Editing a minibinder against an archaeal thiamine-binding domain protein

The target was a thiamine-binding protein domain-containing protein from Euryarchaeota.

Target sequence: MIVAEFSMVPMGSGTSAGDYIKAIHHILGEAEVNFIPGPMSTAVEGKSLQELFDLMEKANDKLVQMGVKRIITTIRIDMRLDKEISMQSKLSRVRSDSN

Starting binder sequence: GREEYYRFTYKRVGGVERLSFEYSEEELPPLLSPEANLVVEIDLDSDRISDEDVLEAYREWLRFVRRLARKYPDDPLVDVAELRIRKRRQ

Folding the sequences together gives this model.
Amino acid sequence: MIVAEFSMVPMGSGTSAGDYIKAIHHILGEAEVNFIPGPMSTAVEGKSLQELFDLMEKANDKLVQMGVKRIITTIRIDMRLDKEISMQSKLSRVRSDSN
Amino acid sequence: GREEYYRFTYKRVGGVERLSFEYSEEELPPLLSPEANLVVEIDLDSDRISDEDVLEAYREWLRFVRRLARKYPDDPLVDVAELRIRKRRQ
């Protein structure tokens, strides 16, 4: 499991920031990922970098559909949780192979 | 401990893709993004990231950036993207 912090800031739009944030949270809710909205960013739990990037692509597509011309996106990711899960999987595989 | 810094840059100019890579044991100076409409910055902040994890992050990030670039070929949404990785030495 990977923990990430998303920040997507649309630029040069006439629509209020609240509408964009609401749309992004709706996408995360539909994807049924665990997320915690914050004042400057949203914390998200994902199974992989691939899942996190797929969510970001969906959010990007939605903002473009809403007329956004530029988006500044930042993701901060802690890989320590994912690494620990991977080590556990390797240990299980080694024990199985030694029979 | 000691830290290693990786920067991967994607640029698209006139439909031509340019990739670059920087490595340092000191924090890299900030890049001035040109007039990019989509800036993706990813900080991988973990003391347990291996070289294989850096390569996997680069591969997945590049696949993502290229998917967006293909979807929006005439829109500057993905003209400049950046991946930054901070890795602690073990």

All structures and outcomes described here were computed, and none was measured in an experiment.

The first step was L68H, in the binder's helix, where Leu68 lay against target Glu57. Predicted binding was weaker, so the starting design remained the running best. Histidine touched target Asn60 instead, and its polar ring may have fitted less well than leucine.

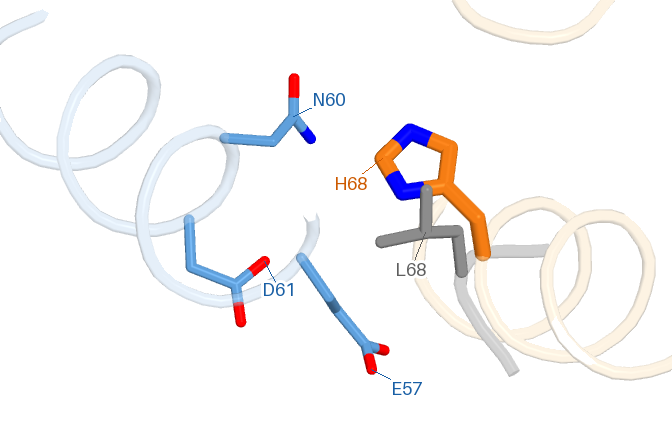
L68H near target Glu57, Asn60 and Asp61, with the old side chain gray, the new one orange and target residues blue. Here and below, any dashes link polar atoms that lie close in one sampled model; the text follows the consensus of the predictions, so the two can differ.

Next, I42D replaced an isoleucine on the binder's third strand that rested on target Ile77. The variant ranked far lower and was dropped. It could not be placed reliably on the target, plausibly because burying a charge among hydrophobic side chains is costly.

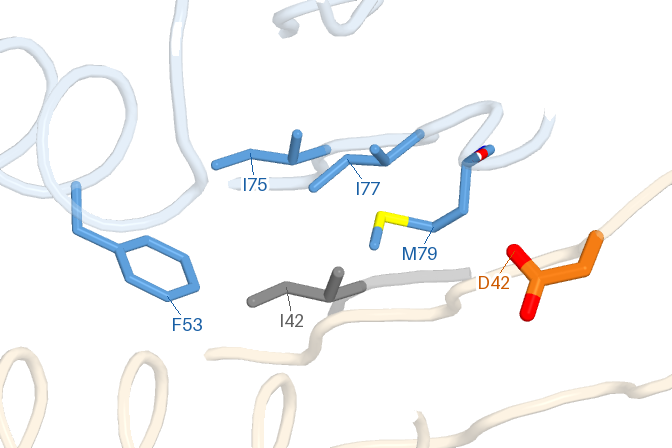
I42D laid onto the earlier design's pose, with target Phe53, Ile75, Ile77 and Met79.

I42W exchanged the same isoleucine for tryptophan. This ranked lower, and Ile42 stayed. The ring reached target Leu49 and Phe53 as well as Ile77, so the extra contacts did not pay, perhaps because its bulk disturbed the fit.

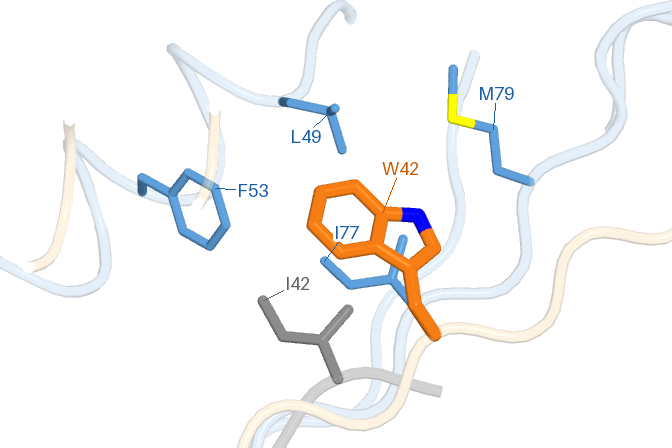
I42W with target Leu49, Phe53, Ile77 and Met79, the old binder laid onto the new pose.

The fourth step combined L38F and E60A. Strand residue Leu38 only grazed target Thr73, while helix residue Glu60 lay against target Leu49 and Phe53. Predicted binding was stronger, and the variant became the running best. Phe38 settled on Thr73, Ala60 kept both neighbors, and binder Asp45 gained a backbone hydrogen bond to target Leu81. Removing a charge from a hydrophobic patch may have helped, though this step did not separate the edits.

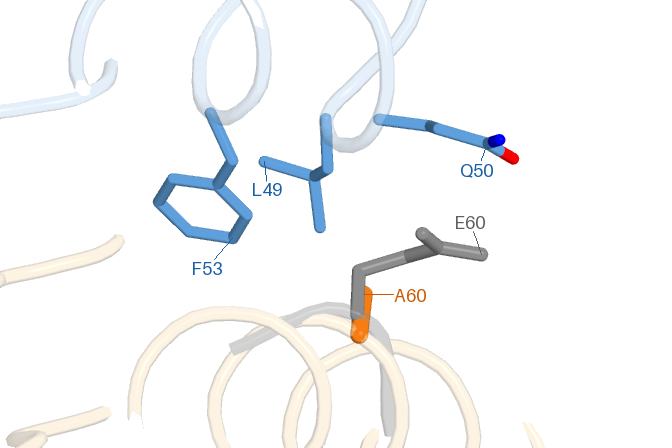
E60A beside target Leu49, Gln50 and Phe53.

F64Y and Y72E followed. Helix residue Phe64 touched target Phe53, Met56 and Glu57, and loop residue Tyr72 hydrogen-bonded to target Asp61 and touched Val64. The pair ranked lower and was discarded. Tyr64 retained only Phe53, Glu72 made no lasting contact, and the backbone bond from binder Asp45 disappeared. Either edit could have loosened the interface.

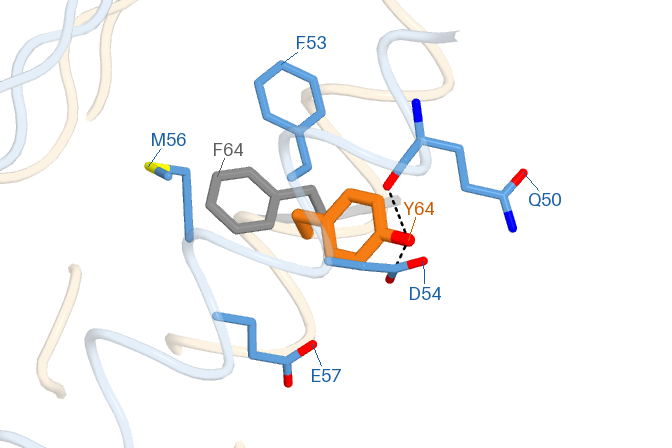
F64Y among target Phe53, Met56 and Glu57.

N37D altered a binder loop asparagine whose backbone bonded to target Thr73. The ranking was about the same, and Asn37 stayed. Aspartate kept the bond and added a salt bridge to target Arg70, which may have been too exposed to water to contribute much.

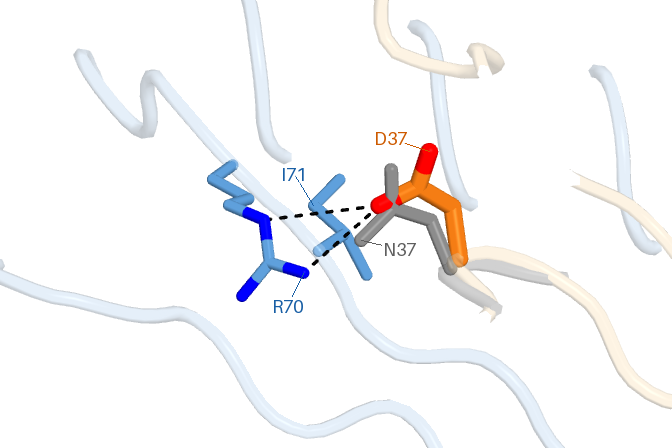
N37D near target Arg70 and Ile71.

The seventh step paired E41D with F64Y. Strand residue Glu41 made backbone bonds to target Ile75 and Ile77 and a salt bridge to Arg76, while binder Phe64 touched target Phe53, Met56 and Glu57. Predicted binding hardly changed, and neither edit was kept. Tyr64 held the same neighbors, and Asp41 kept the backbone bonds without the bridge, suggesting that the bridge was dispensable.

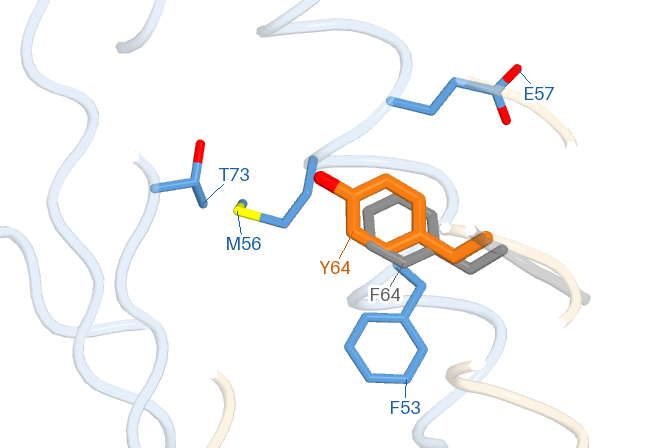
F64Y with target Phe53, Met56, Glu57 and Thr73.

V40F changed a binder strand valine that sat against target Phe53 and Ile75. It ranked lower and was set aside. Phenylalanine touched target Thr73 instead, and binder Glu41 lost its salt bridge. The ring was probably too large for valine's place.

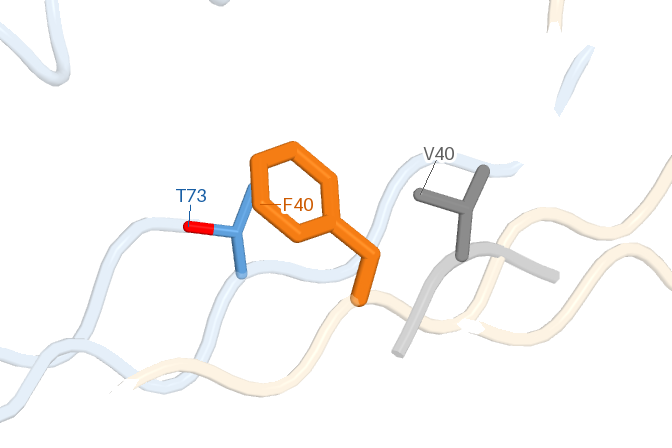
V40F near target Thr73, the old binder laid onto the new pose.

N37V and A60L came together. Binder Asn37 bonded to the backbone of target Thr73, and binder Ala60 touched target Leu49 and Phe53. Predicted binding weakened, so both were dropped. The new residues kept those contacts, but binder Asp45 lost its bond to target Leu81. A larger residue at 60 might have shifted the binder, although valine could also have been responsible.

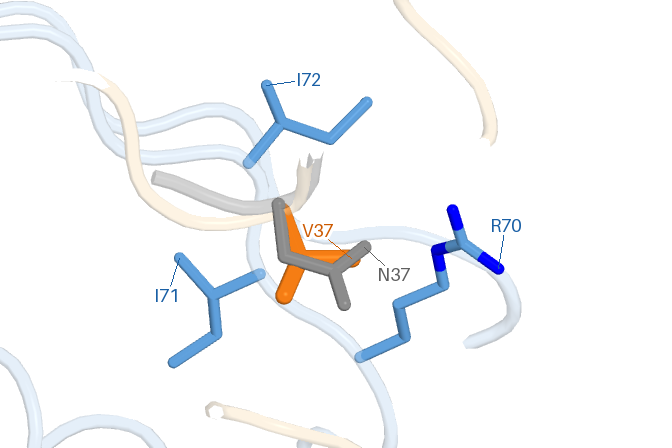
N37V beside target Arg70, Ile71 and Ile72.

The tenth step joined A60L to L68A, at helix positions facing target Leu49 and Phe53, and target Glu57, respectively. The variant ranked lower and was not kept. Leu60 additionally reached target Gln50, Ala68 had no steady partner, and binder Val40 and Ile42 each lost some packing. Crowding at 60, a gap at 68, or both could explain this.

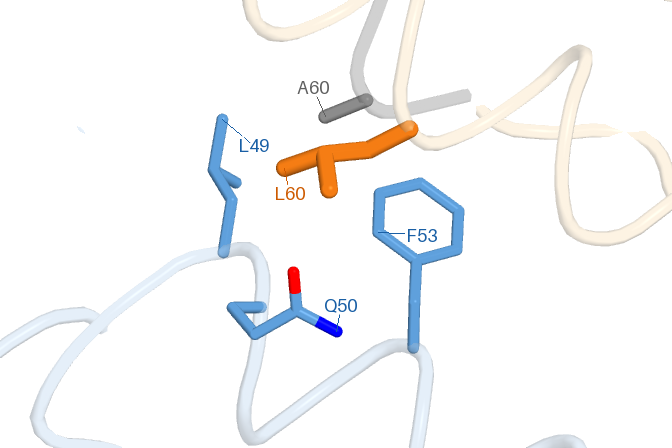
A60L with target Leu49, Gln50 and Phe53.

V39Y and E41Q changed strand residues whose backbones paired with target Thr73, Ile75 and Ile77, with Glu41 also bridging to target Arg76. The design ranked about level, leaving the running best unchanged. Tyr39 added contact with target Thr74 and Gln41 lost Arg76. The backbone bonds survived, and they seemed to matter more than these side chains.

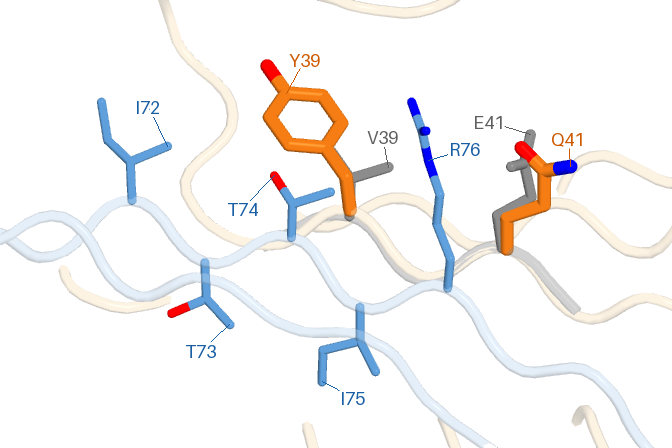
V39Y and E41Q along target Ile72 to Arg76, the old binder laid onto the new pose.

The twelfth step combined S46G and F64Y. Strand residue Ser46 touched target Leu81, and binder Phe64 still lay on target Phe53, Met56 and Glu57. This variant ranked higher, and both edits were carried forward. Gly46 made no steady contact, while Tyr64 added packing on target Ile75 and a hydrogen bond to Asn60. That bond may have helped, but it had not formed in earlier Tyr64 variants, so glycine's flexibility may also have mattered.

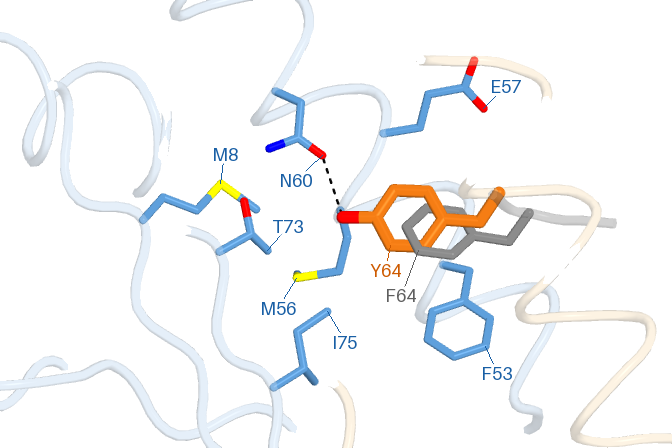
F64Y among target Phe53, Met56, Glu57, Asn60 and Ile75.

F38L then restored leucine where binder Phe38 rested on target Thr73. Predicted binding was stronger, giving a new running best. Leucine kept that contact, and binder Pro76 came against target Arg70, perhaps because the smaller side chain allowed a closer fit. This hinted that E60A had supplied the fourth step's gain, although the background had since changed.

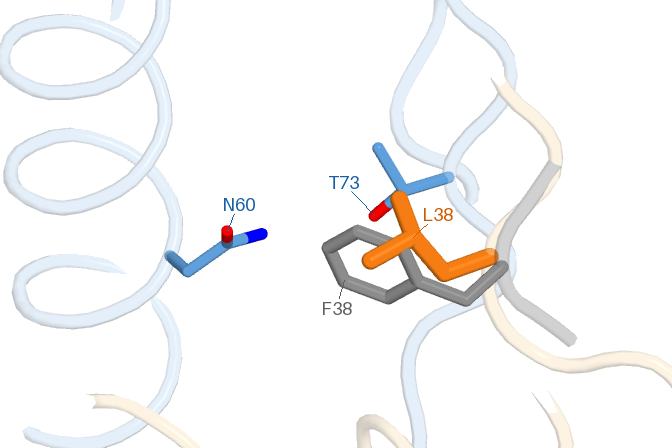
F38L near target Asn60 and Thr73.

I42L and L44I came next. Binder Ile42 touched target Leu49, Ile77 and Met79, and its strand neighbor Leu44 touched target Met79 and Leu81. Predicted binding was similar, and neither edit was adopted. Leu42 lost Met79 while Ile44 kept both partners, suggesting tolerance for hydrophobic residues of the same size.

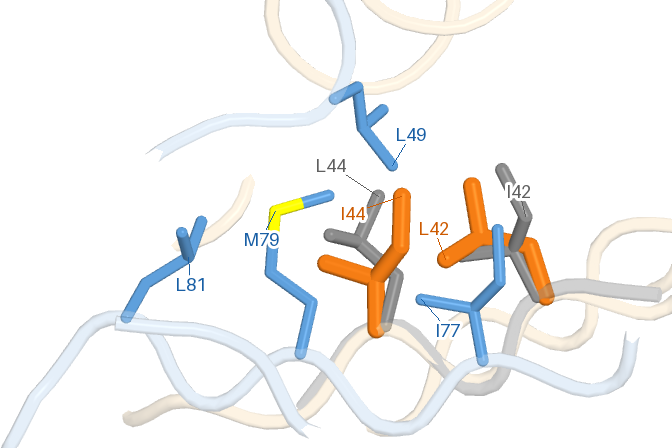
I42L and L44I with target Leu49, Ile77, Met79 and Leu81.

I42Q and L68R replaced that same isoleucine and the helix leucine, which now lay on target Asn60. The pair ranked far lower and was rejected. Gln42 still touched target Leu49 and Ile77, and Arg68 formed salt bridges to target Glu57 and Asp61. Burying a polar amide was a likely cost, echoing I42D, but arginine may have contributed, since binder Lys71 lost its packing on Asp61.

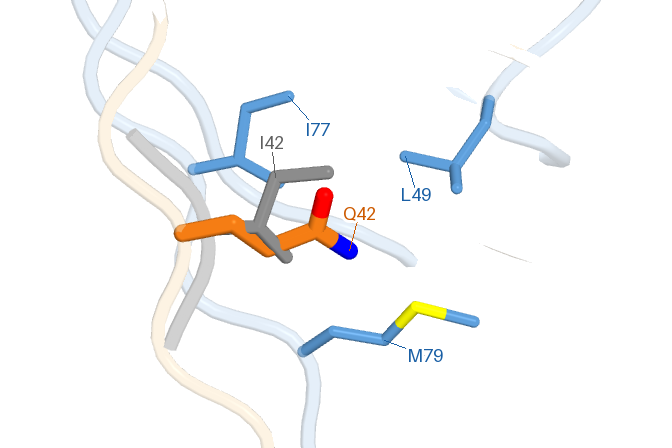
I42Q beside target Leu49, Ile77 and Met79.

The sixteenth step was L38E with E41P. Binder Leu38 touched target Thr73, and binder Glu41 bonded to target Ile75 and Ile77 and lay against Arg76. Predicted binding was far weaker, and the edits were discarded. The binder took a different pose, with neither new residue holding the target. Proline lacks a backbone amide hydrogen and probably broke the strand pairing, though the charge at 38 may have added to the loss.

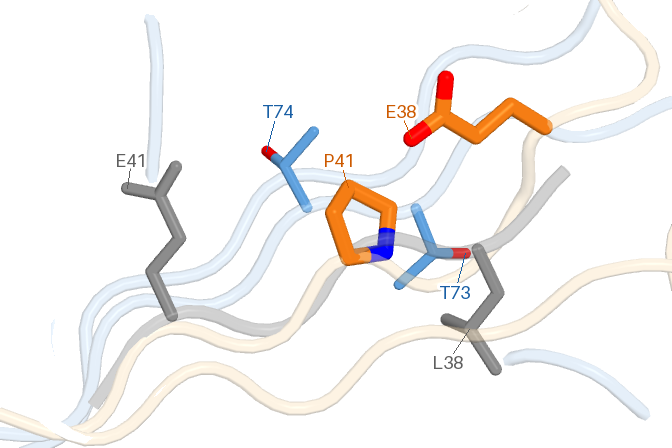
E41P and L38E near target Thr73 and Thr74, the old binder laid onto the new pose.

The best design overall came from the thirteenth step. It carried S46G, E60A and F64Y, and ranked far higher than the start.

Final binder sequence: GREEYYRFTYKRVGGVERLSFEYSEEELPPLLSPEANLVVEIDLDGDRISDEDVLEAYRAWLRYVRRLARKYPDDPLVDVAELRIRKRRQ

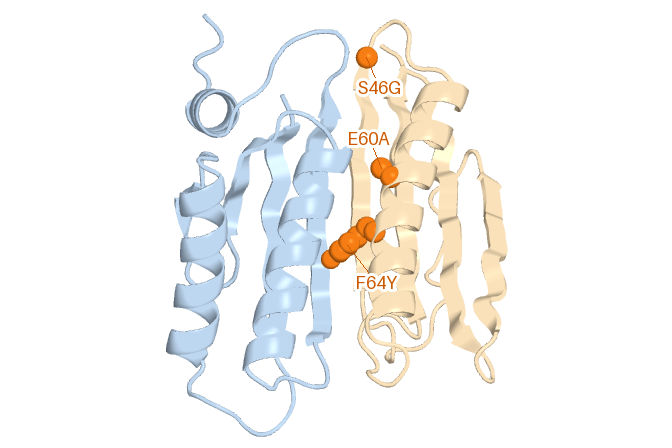
The final complex, with the target pale blue, the binder pale orange and side chains that differ from the start as orange spheres.

The predictions favored a binder whose backbone at positions 37, 39, 41, 43 and 45 paired with the target from Thr73 to Leu81. Between these, they favored moderately sized aliphatic side chains: Leu38, Val40, and isoleucine or leucine at 42 and 44. On the helix, the preferred combination put a small Ala60 and aromatic residues at 61 and 64 against target Phe53, with Tyr64, in designs also carrying Gly46, bonding to target Asn60. It retained binder Leu68 and Tyr72, with binder Arg67 and Lys71 facing the acidic patch of target Glu57 and Asp61.

The predictions argued against bulky rings at binder positions 38, 40 and 42, a charge at 42 and histidine at 68. Paired edits also cast doubt on glutamine at 42, proline in the pairing strand, glutamate at 38 or 72, leucine at 60, and alanine or arginine at 68. Added salt bridges brought no evident gain, and intact backbone pairing with well-fitted hydrophobic packing appeared to count for more.